Scientist: The target is protoporphyrinogen oxidase: MSTIYIPYGTTEGQTAKIAEFIADVVQAHGHQATAADIKDAGDVIPEGCDAVLVGASVHVGKHEKYVGDFVRKNRETLERLPSALFSVSMAAHGDTESAEGYVEKFEEETGWRPAQVGLFSGAIPYTHYGFVKRLIMKRIASSQGSTDTDTSRDYVYTEWDGVKQFAEDFLAKL

The starting nanobody, numbered sequentially, is: QVQLVESGGGLVQAEGSLRLSCLVSGDVSGLSIIGWYRQAPGKQREFVARIYEGDYLLYADSVRGRFTISKDNSKKTLYLQMGSLQPEDTAVYYCRLLDSGPYWGQGTQVTVSS

This is the structural model for those sequences.
């Protein structure tokens, strides 16, 4: 049994939902997890954590400044413990190169290069659901050959299977 | 204001079944992220099952294949169908809603006798 800390920053709330989901996945495997908004919980990783998953979202091409500040302050702990980053951006859906670019810039600015990085979509007015299996957005893209025609359903861009797999891959390396 | 009321708990023999309900009342934006947690005596509260946006379902490993989570949006009710119950499933079961929340119910006791 491990204790996983999941500090995150969020602009629109979807990163918080993803962090809570990751905490649920960790707990589903019999570990302990705490998802915490850095603004509420403070900028220091609690003692007694076995691993850290940092979450941030991209706004105007950059991750939240206060997440960067958190990473810089806790860099030694993040380098000592098993750690990963999950990055939530609109670009993670269909523009992986931009999403990777945002992460590379974050790594340069903070000096932290996590061993594992997850790129996840947030919530946008509509998309078809699914996780990594549905990240091959060709099925959704082909059904949207006429982009405004499928307004009949409530859509979430977040690919929950992909988020689950990211968390499970992280747990498998502990 | 929002209230969550669990019901359907009780005493059942091992290998038995129970169905829990959680009625959500008040002005809520939706039931898009809602689930079940449980707490056994002397243990920390643990995750059981939750519904996420897009009706994505997640189950704890300990209950997968035995429990089924579902909801009825028109009745504002969350359900947990529990089958093949074992003494280890004995706990207080709580409903949790994250939409506009978090909100917690007061819990319903489930006791599984051997």
């Amino acid at each position: 049994m491990s204790t996983i800390y999941i500090p995150y920053g969020t602009t629109e709330g979807q990163t918080a939902k993803i962090a809570e989901f990751i905490a649920d996945v960790v707990q589903a495997h019999g570990h302990q997890a705490t998802a915490a908004d850095i603004k509420d919980a403070g900028d220091v990783i609690p003692e007694g954590c076995d691993a850290v998953l940092v979450g941030a979202s991209v706004h105007v091409g950059k991750h939240e400044k206060y997440v960067g500040d958190f990473v810089r302050k806790n860099r030694e702990t993040l380098e000592r413990l098993p750690s990963a980053l999950f990055s939530v951006s609109m670009a993670a859906h269909g523009d992986t190169e931009s999403a990777e670019g945002y992460v590379e810039k974050f790594e340069e600015e903070t000096g932290w290069r996590p061993a594992q990085v997850g790129l996840f979509s947030g919530a946008i007015p509509y998309t078809h659901y699914g996780f990594v299996k549905r990240l091959i957005m060709k099925r959704i893209a082909s059904s949207q050959g006429s982009t405004d025609t499928d307004t009949s359903r409530d859509y979430v861009y977040t690919e929950w299977d992909g988020v689950k797999q990211f968390a499970e891959d992280f747990l498998a390396k502990l | 204001q929002v209230q969550l009321v669990e019901s359907g708990g009780g005493l059942v023999q091992a290998e038995g079944s129970l169905r829990l309900s959680c009625l959500v009342s008040g002005d809520v934006s939706g039931l898009s992220i809602i689930g079940w947690y449980r707490q056994a005596p002397g243990k920390q509260r643990e995750f059981v099952a939750r519904i996420y946006e897009g009706d994505y379902l997640l189950y704890a490993d300990s209950v997968r294949g035995r429990f089924t989570i579902s909801k009825d949006n028109s009745k504002k009710t969350l359900y947990l169908q529990m089958g093949s119950l074992q003494p280890e499933d004995t706990a207080v079961y709580y409903c949790r809603l994250l939409d506009s929340g978090p909100y917690w119910g007061q819990g319903t006791q489930v006791t599984v006798s051997s």

Colleague: All structures and outcomes here are computed predictions, not measurements.

Scientist: The first mutant makes Y52→R and Y56→W in the binder's CDR2. Both tyrosines lie against target F21 and W160, hydrogen-bonding to D24 and D161 respectively. What happens?

Colleague: It is predicted to bind far worse, with no reliable placement on the target. One or both tyrosines probably suit that aromatic patch and its acidic rim.

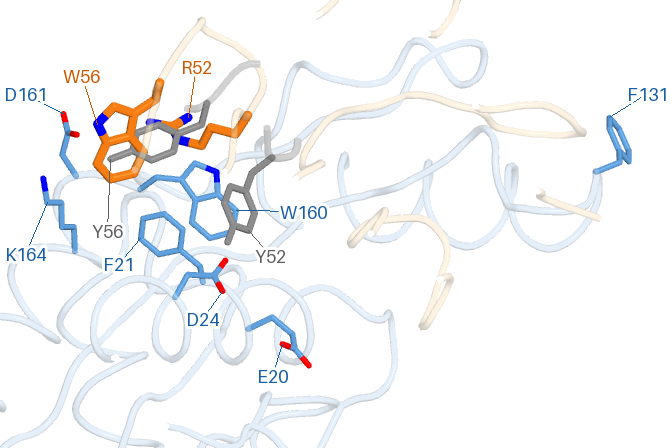
Y52→R and Y56→W near target F21 and W160, with old side chains gray, new ones orange and target residues blue. The close-ups each come from a single predicted structure, whose polar contacts are dashed; the text counts only contacts that most of the models share.

Scientist: From the start again, what about I33→N and Y52→N? I33, in CDR1, rests against target K17, and Y52 bonds to target D24.

Colleague: Predicted binding is better, making this the running best. N33 only grazes K17. N52 loses D24 but keeps target F21 and W160, while binder Y37 and R50 now pack against D24, perhaps compensating.

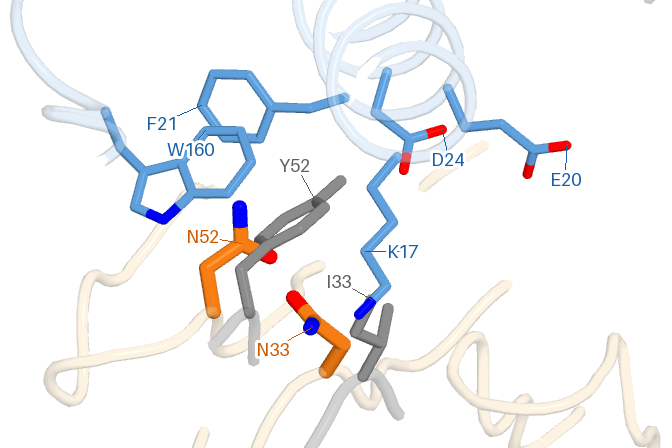
I33→N and Y52→N beside target K17, F21, D24 and W160.

Scientist: Next come S29→P and N52→Y. CDR1's S29 has no stable contact, and N52 touches target F21 and W160.

Colleague: That pair is predicted to bind more weakly. P29 stays unengaged, and Y52 regains its bond to target D24, but framework Q44 loses its bond to target Q32. Proline may distort the loop, though neither mutation is isolated.

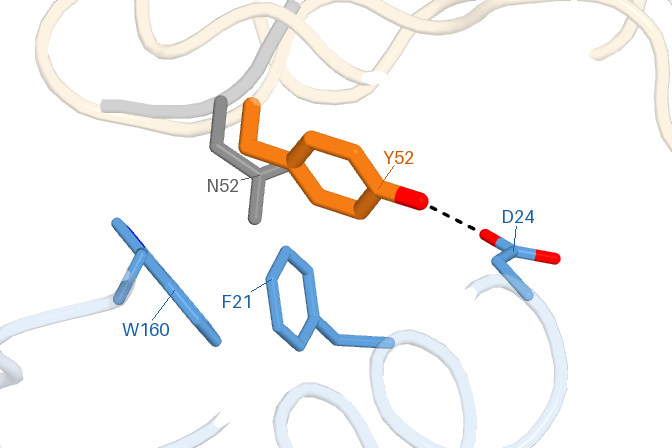
N52→Y among target F21, D24 and W160.

Scientist: Suppose that same N52→Y comes with L98→Y and D99→Y in CDR3? L98 lacks a lasting contact, while D99 forms a salt bridge with target K17.

Colleague: This mutant is predicted to bind more tightly and becomes the running best. Y52 bonds to target D24, Y98 lies against target K17 and E20, and Y99 gives up the bridge. Y98's ring plausibly covers the hydrocarbon stems of those charged residues, but the credit may be shared.

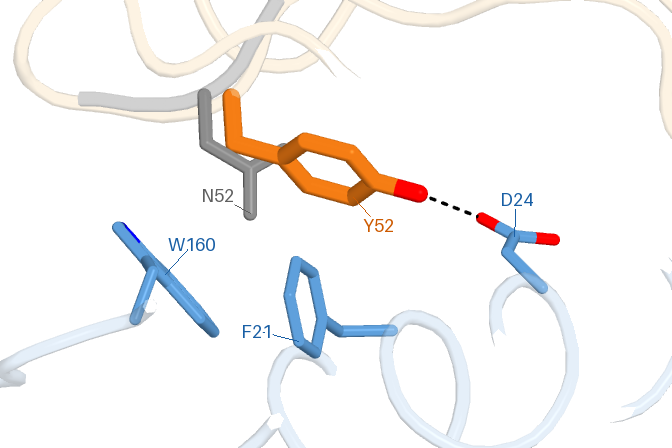
N52→Y facing target F21, D24 and W160.

Scientist: And L31→I, E53→D and S100→D? CDR1's L31 holds nothing steadily, and CDR3's S100 hydrogen-bonds to target H128. CDR2's E53 contacts target Q14, K17, V156 and W160.

Colleague: Tighter binding is predicted, so all three carry forward. D53 loses Q14 but keeps the K17 salt bridge, V156 packing and backbone bond to W160. I31 and D100 have no steady partners, and Y98 adds target A16. The shorter acid may fit more neatly, but the contacts don't clearly explain the gain.

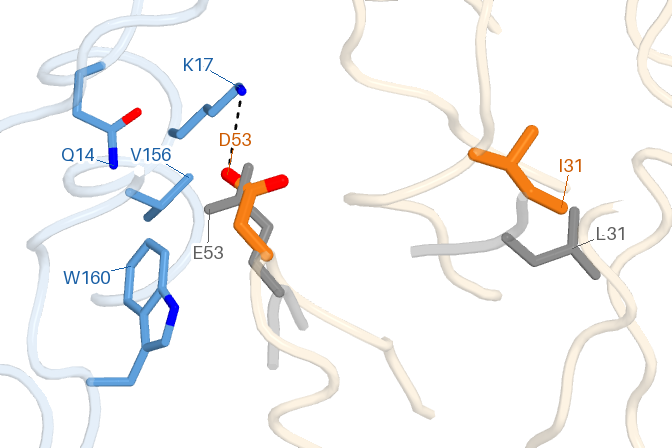
E53→D and L31→I, with target Q14, K17, V156 and W160.

Scientist: How about Y98→W and Y99→D? Y98 covers target A16, K17 and E20, and Y99 now leans on target H128.

Colleague: The prediction is weaker binding, so the running best stands. W98 keeps the same partners, while D99 hardly reaches H128. Losing that ring contact may matter, as may tryptophan's bulk.

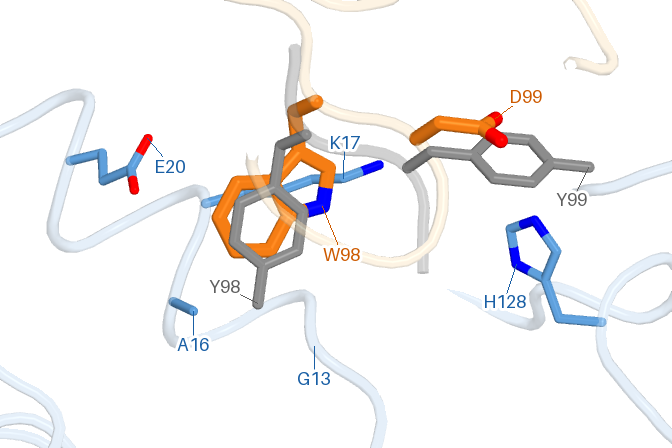
Y98→W and Y99→D near target A16, K17, E20 and H128.

Scientist: Take Y56→W, L58→R and Y98→D. Y56 touches target F21, W160 and D161, CDR2's L58 touches target D24, V25 and K164, and Y98 has the same partners as before.

Colleague: Binding is predicted to be far worse, and no dependable pose emerges. Arginine near K164 and aspartate near target E20 could each meet repulsion, and tryptophan lacks tyrosine's hydroxyl.

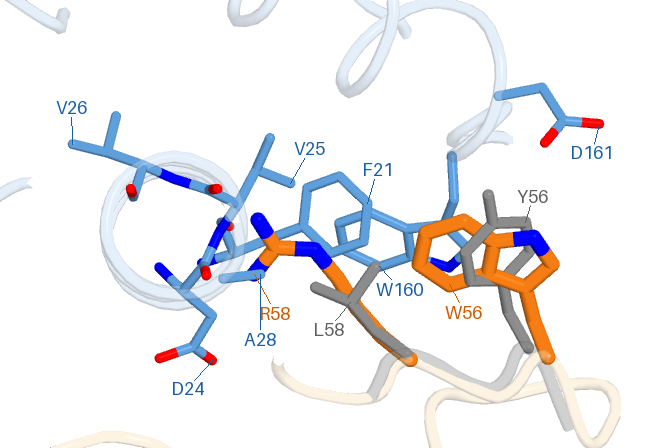
L58→R and Y56→W overlaid on the running best's pose, near target F21, V25 and W160.

Scientist: What of S29→T, Y98→E and P102→V? S29 now skims target T127 and H128. CDR3's P102 skims target E20, which Y98 packs against.

Colleague: They are predicted to bind worse together. T29 and V102 make no lasting contact, and E98 retains only target K17. An acid beside E20 is probably a poor substitute for a ring.

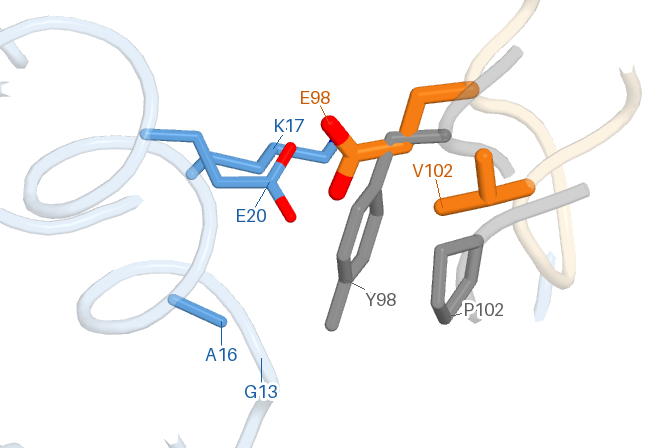
Y98→E and P102→V by target A16, K17 and E20.

Scientist: Then L58→Y, R96→K and Y98→F? L58 sits on target D24, V25 and K164. CDR3's R96 forms a salt bridge with target E20, also a partner of Y98.

Colleague: Weaker binding is predicted. K96 and F98 preserve their contacts, but Y58 trades D24 for target F21 and A28, and framework D61 loses its backbone bond to A28. The larger residue may nudge the framework away.

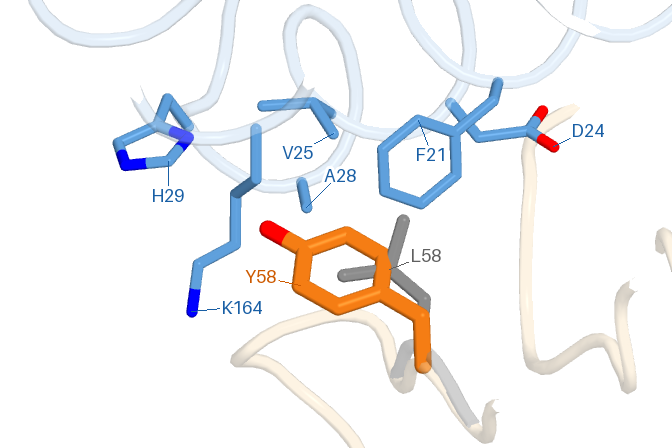
L58→Y among target F21, D24, V25, A28 and K164.

Scientist: Consider R50→P, Y52→N and L58→R. All three CDR2 residues contact target D24, with R50 forming salt bridges to both it and E20.

Colleague: This one is predicted to bind far more weakly, without a trustworthy pose. N52 is tolerated earlier, so suspicion falls on proline, which removes the bridging charge, or on arginine at 58.

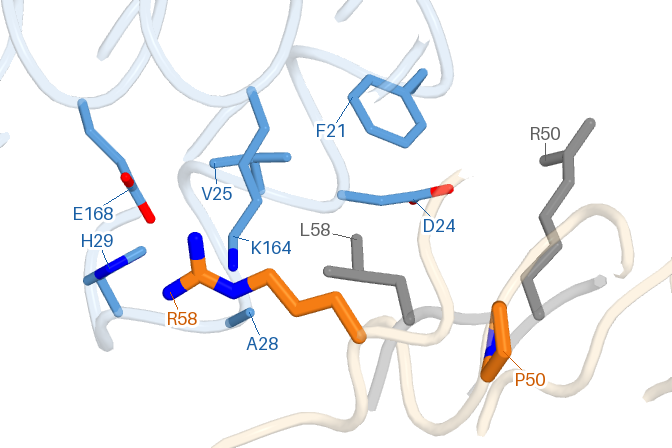
L58→R and R50→P overlaid on the running best's pose, near target D24, V25 and K164.

Scientist: What if N33→I, D53→E and Y98→L restore the starting residues? N33 brushes target K17, D53 pairs with its charge, and Y98 packs against it.

Colleague: The reversions are predicted to bind worse. I33 packs against K17 and E53 keeps aspartate's contacts, but L98 loses target A16 and scarcely meets K17 or E20. That again suggests a ring helps at 98.

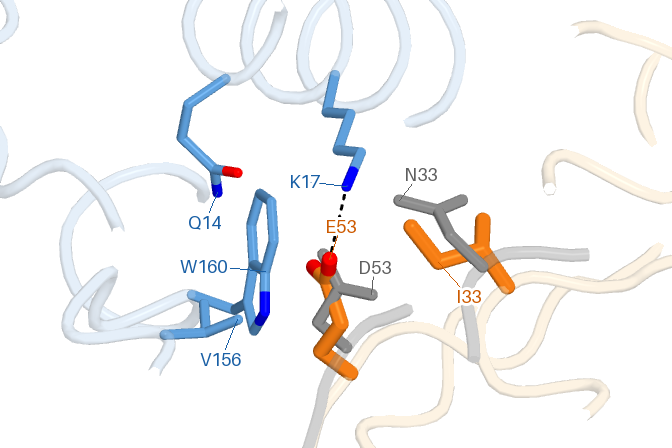
D53→E and N33→I beside target K17, V156 and W160.

Scientist: And S29→P, N33→D and D53→E? S29 lightly touches target T127 and H128, N33 grazes target K17, and D53 holds target K17, V156 and W160.

Colleague: Predicted binding is far worse. P29 and D33 lack stable contacts, E53 loses V156, and binder Y37 and Y98 lose some packing. Proline or the added charge may unsettle CDR1, though these modest losses hardly explain so large a drop.

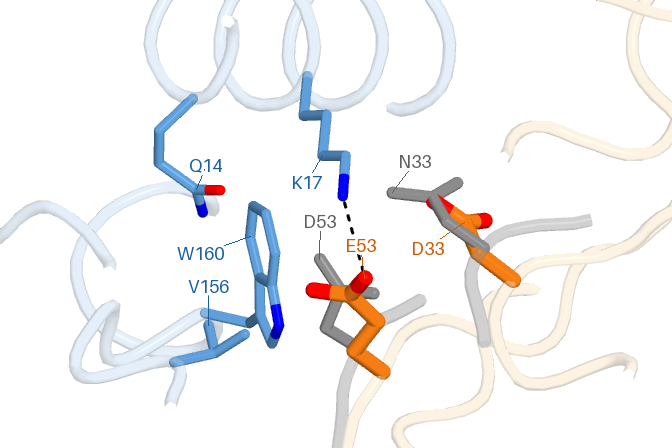
D53→E and N33→D beside target K17, V156 and W160.

Scientist: How do L58→F, Y98→S and Y99→N fare? The old residues' target partners include V25, K17 and H128 respectively.

Colleague: Much weaker binding is predicted. F58 shifts as Y58 does, again with loss of the framework's bond to target A28. S98 just brushes target E20, and N99 lets go of H128. Crowding at 58 probably compounds the loss of both CDR3 rings.

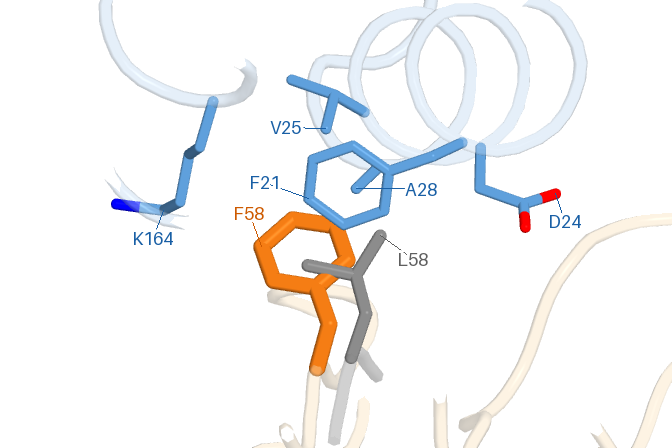
L58→F among target F21, D24, V25, A28 and K164.

Scientist: What about Y52→F, D53→E and Y56→L? The tyrosines hydrogen-bond to target D24 and D161, and D53 bridges to target K17.

Colleague: The mutant is predicted to bind far worse and cannot be placed with confidence. Neither phenylalanine nor leucine offers a hydroxyl, so those hydrogen bonds may be important here.

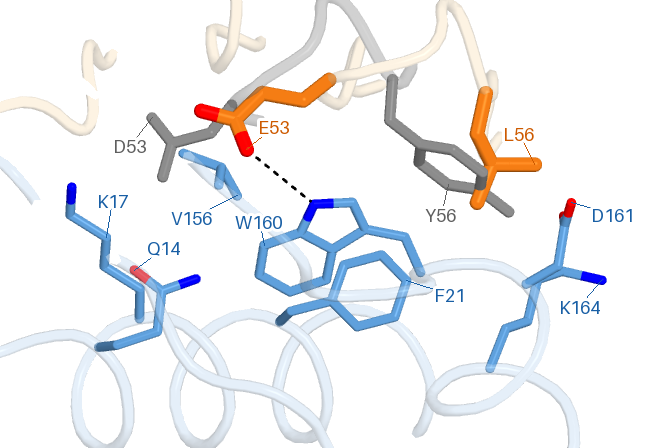
Y56→L and D53→E near target K17, F21, W160 and D161.

Scientist: And Y56→D, Y98→D and Y99→R? On the target, Y56 meets F21, W160 and D161, Y98 meets A16, K17 and E20, and Y99 meets H128.

Colleague: These are predicted to bind far more weakly, leaving the pose uncertain. Removing three rings while putting acids near D161 and E20 likely swaps packing for repulsion.

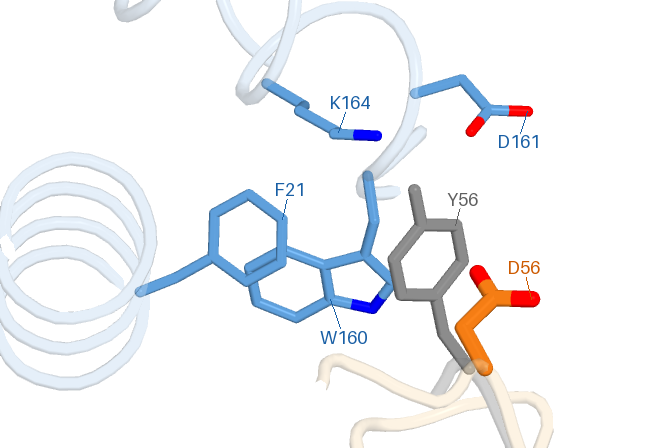
Y56→D overlaid on the running best's pose, near target F21, W160 and D161.

Scientist: Which design comes out best overall?

Colleague: The one carrying L31→I, I33→N, E53→D, L98→Y, D99→Y and S100→D. It has a confidently modelled interface and is predicted to bind far better than the start: QVQLVESGGGLVQAEGSLRLSCLVSGDVSGISNIGWYRQAPGKQREFVARIYDGDYLLYADSVRGRFTISKDNSKKTLYLQMGSLQPEDTAVYYCRLYYDGPYWGQGTQVTVSS

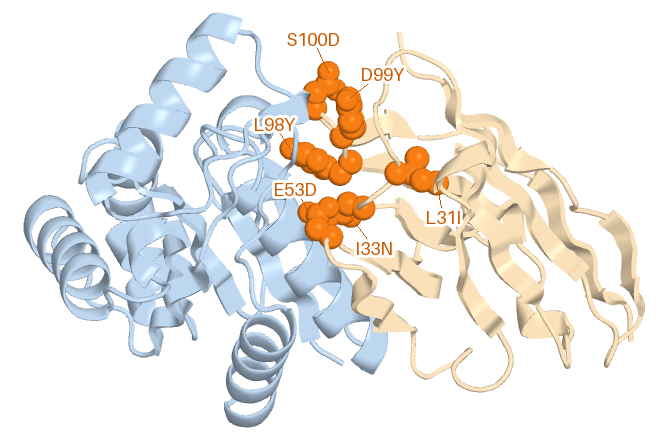
The final complex, with the target pale blue, the binder pale orange and mutated side chains as orange spheres.

Scientist: So what does this target want from a binder?

Colleague: The predictions favor aromatic packing edged with complementary charges. Binder Y52 and Y56 cover target F21 and W160 while bonding to D24 and D161. Position 52 can accept asparagine, but every mutant replacing Y56 is predicted to bind far worse. Binder R50 and R96 supply positive charge to target E20, with R50 also reaching D24, and binder D53 pairs with target K17. In CDR3, tyrosine is favored at 98, over target A16, K17 and E20, and at 99, beside target H128. Leucine suits 58, while framework Y37, F47 and D61 hold the target helix from D24 to A28.

The predictions disfavor rings or arginine at binder position 58, small or acidic residues at 98, and proline at 29 or 50. Because the mutations always come in groups, each of these preferences remains an inference.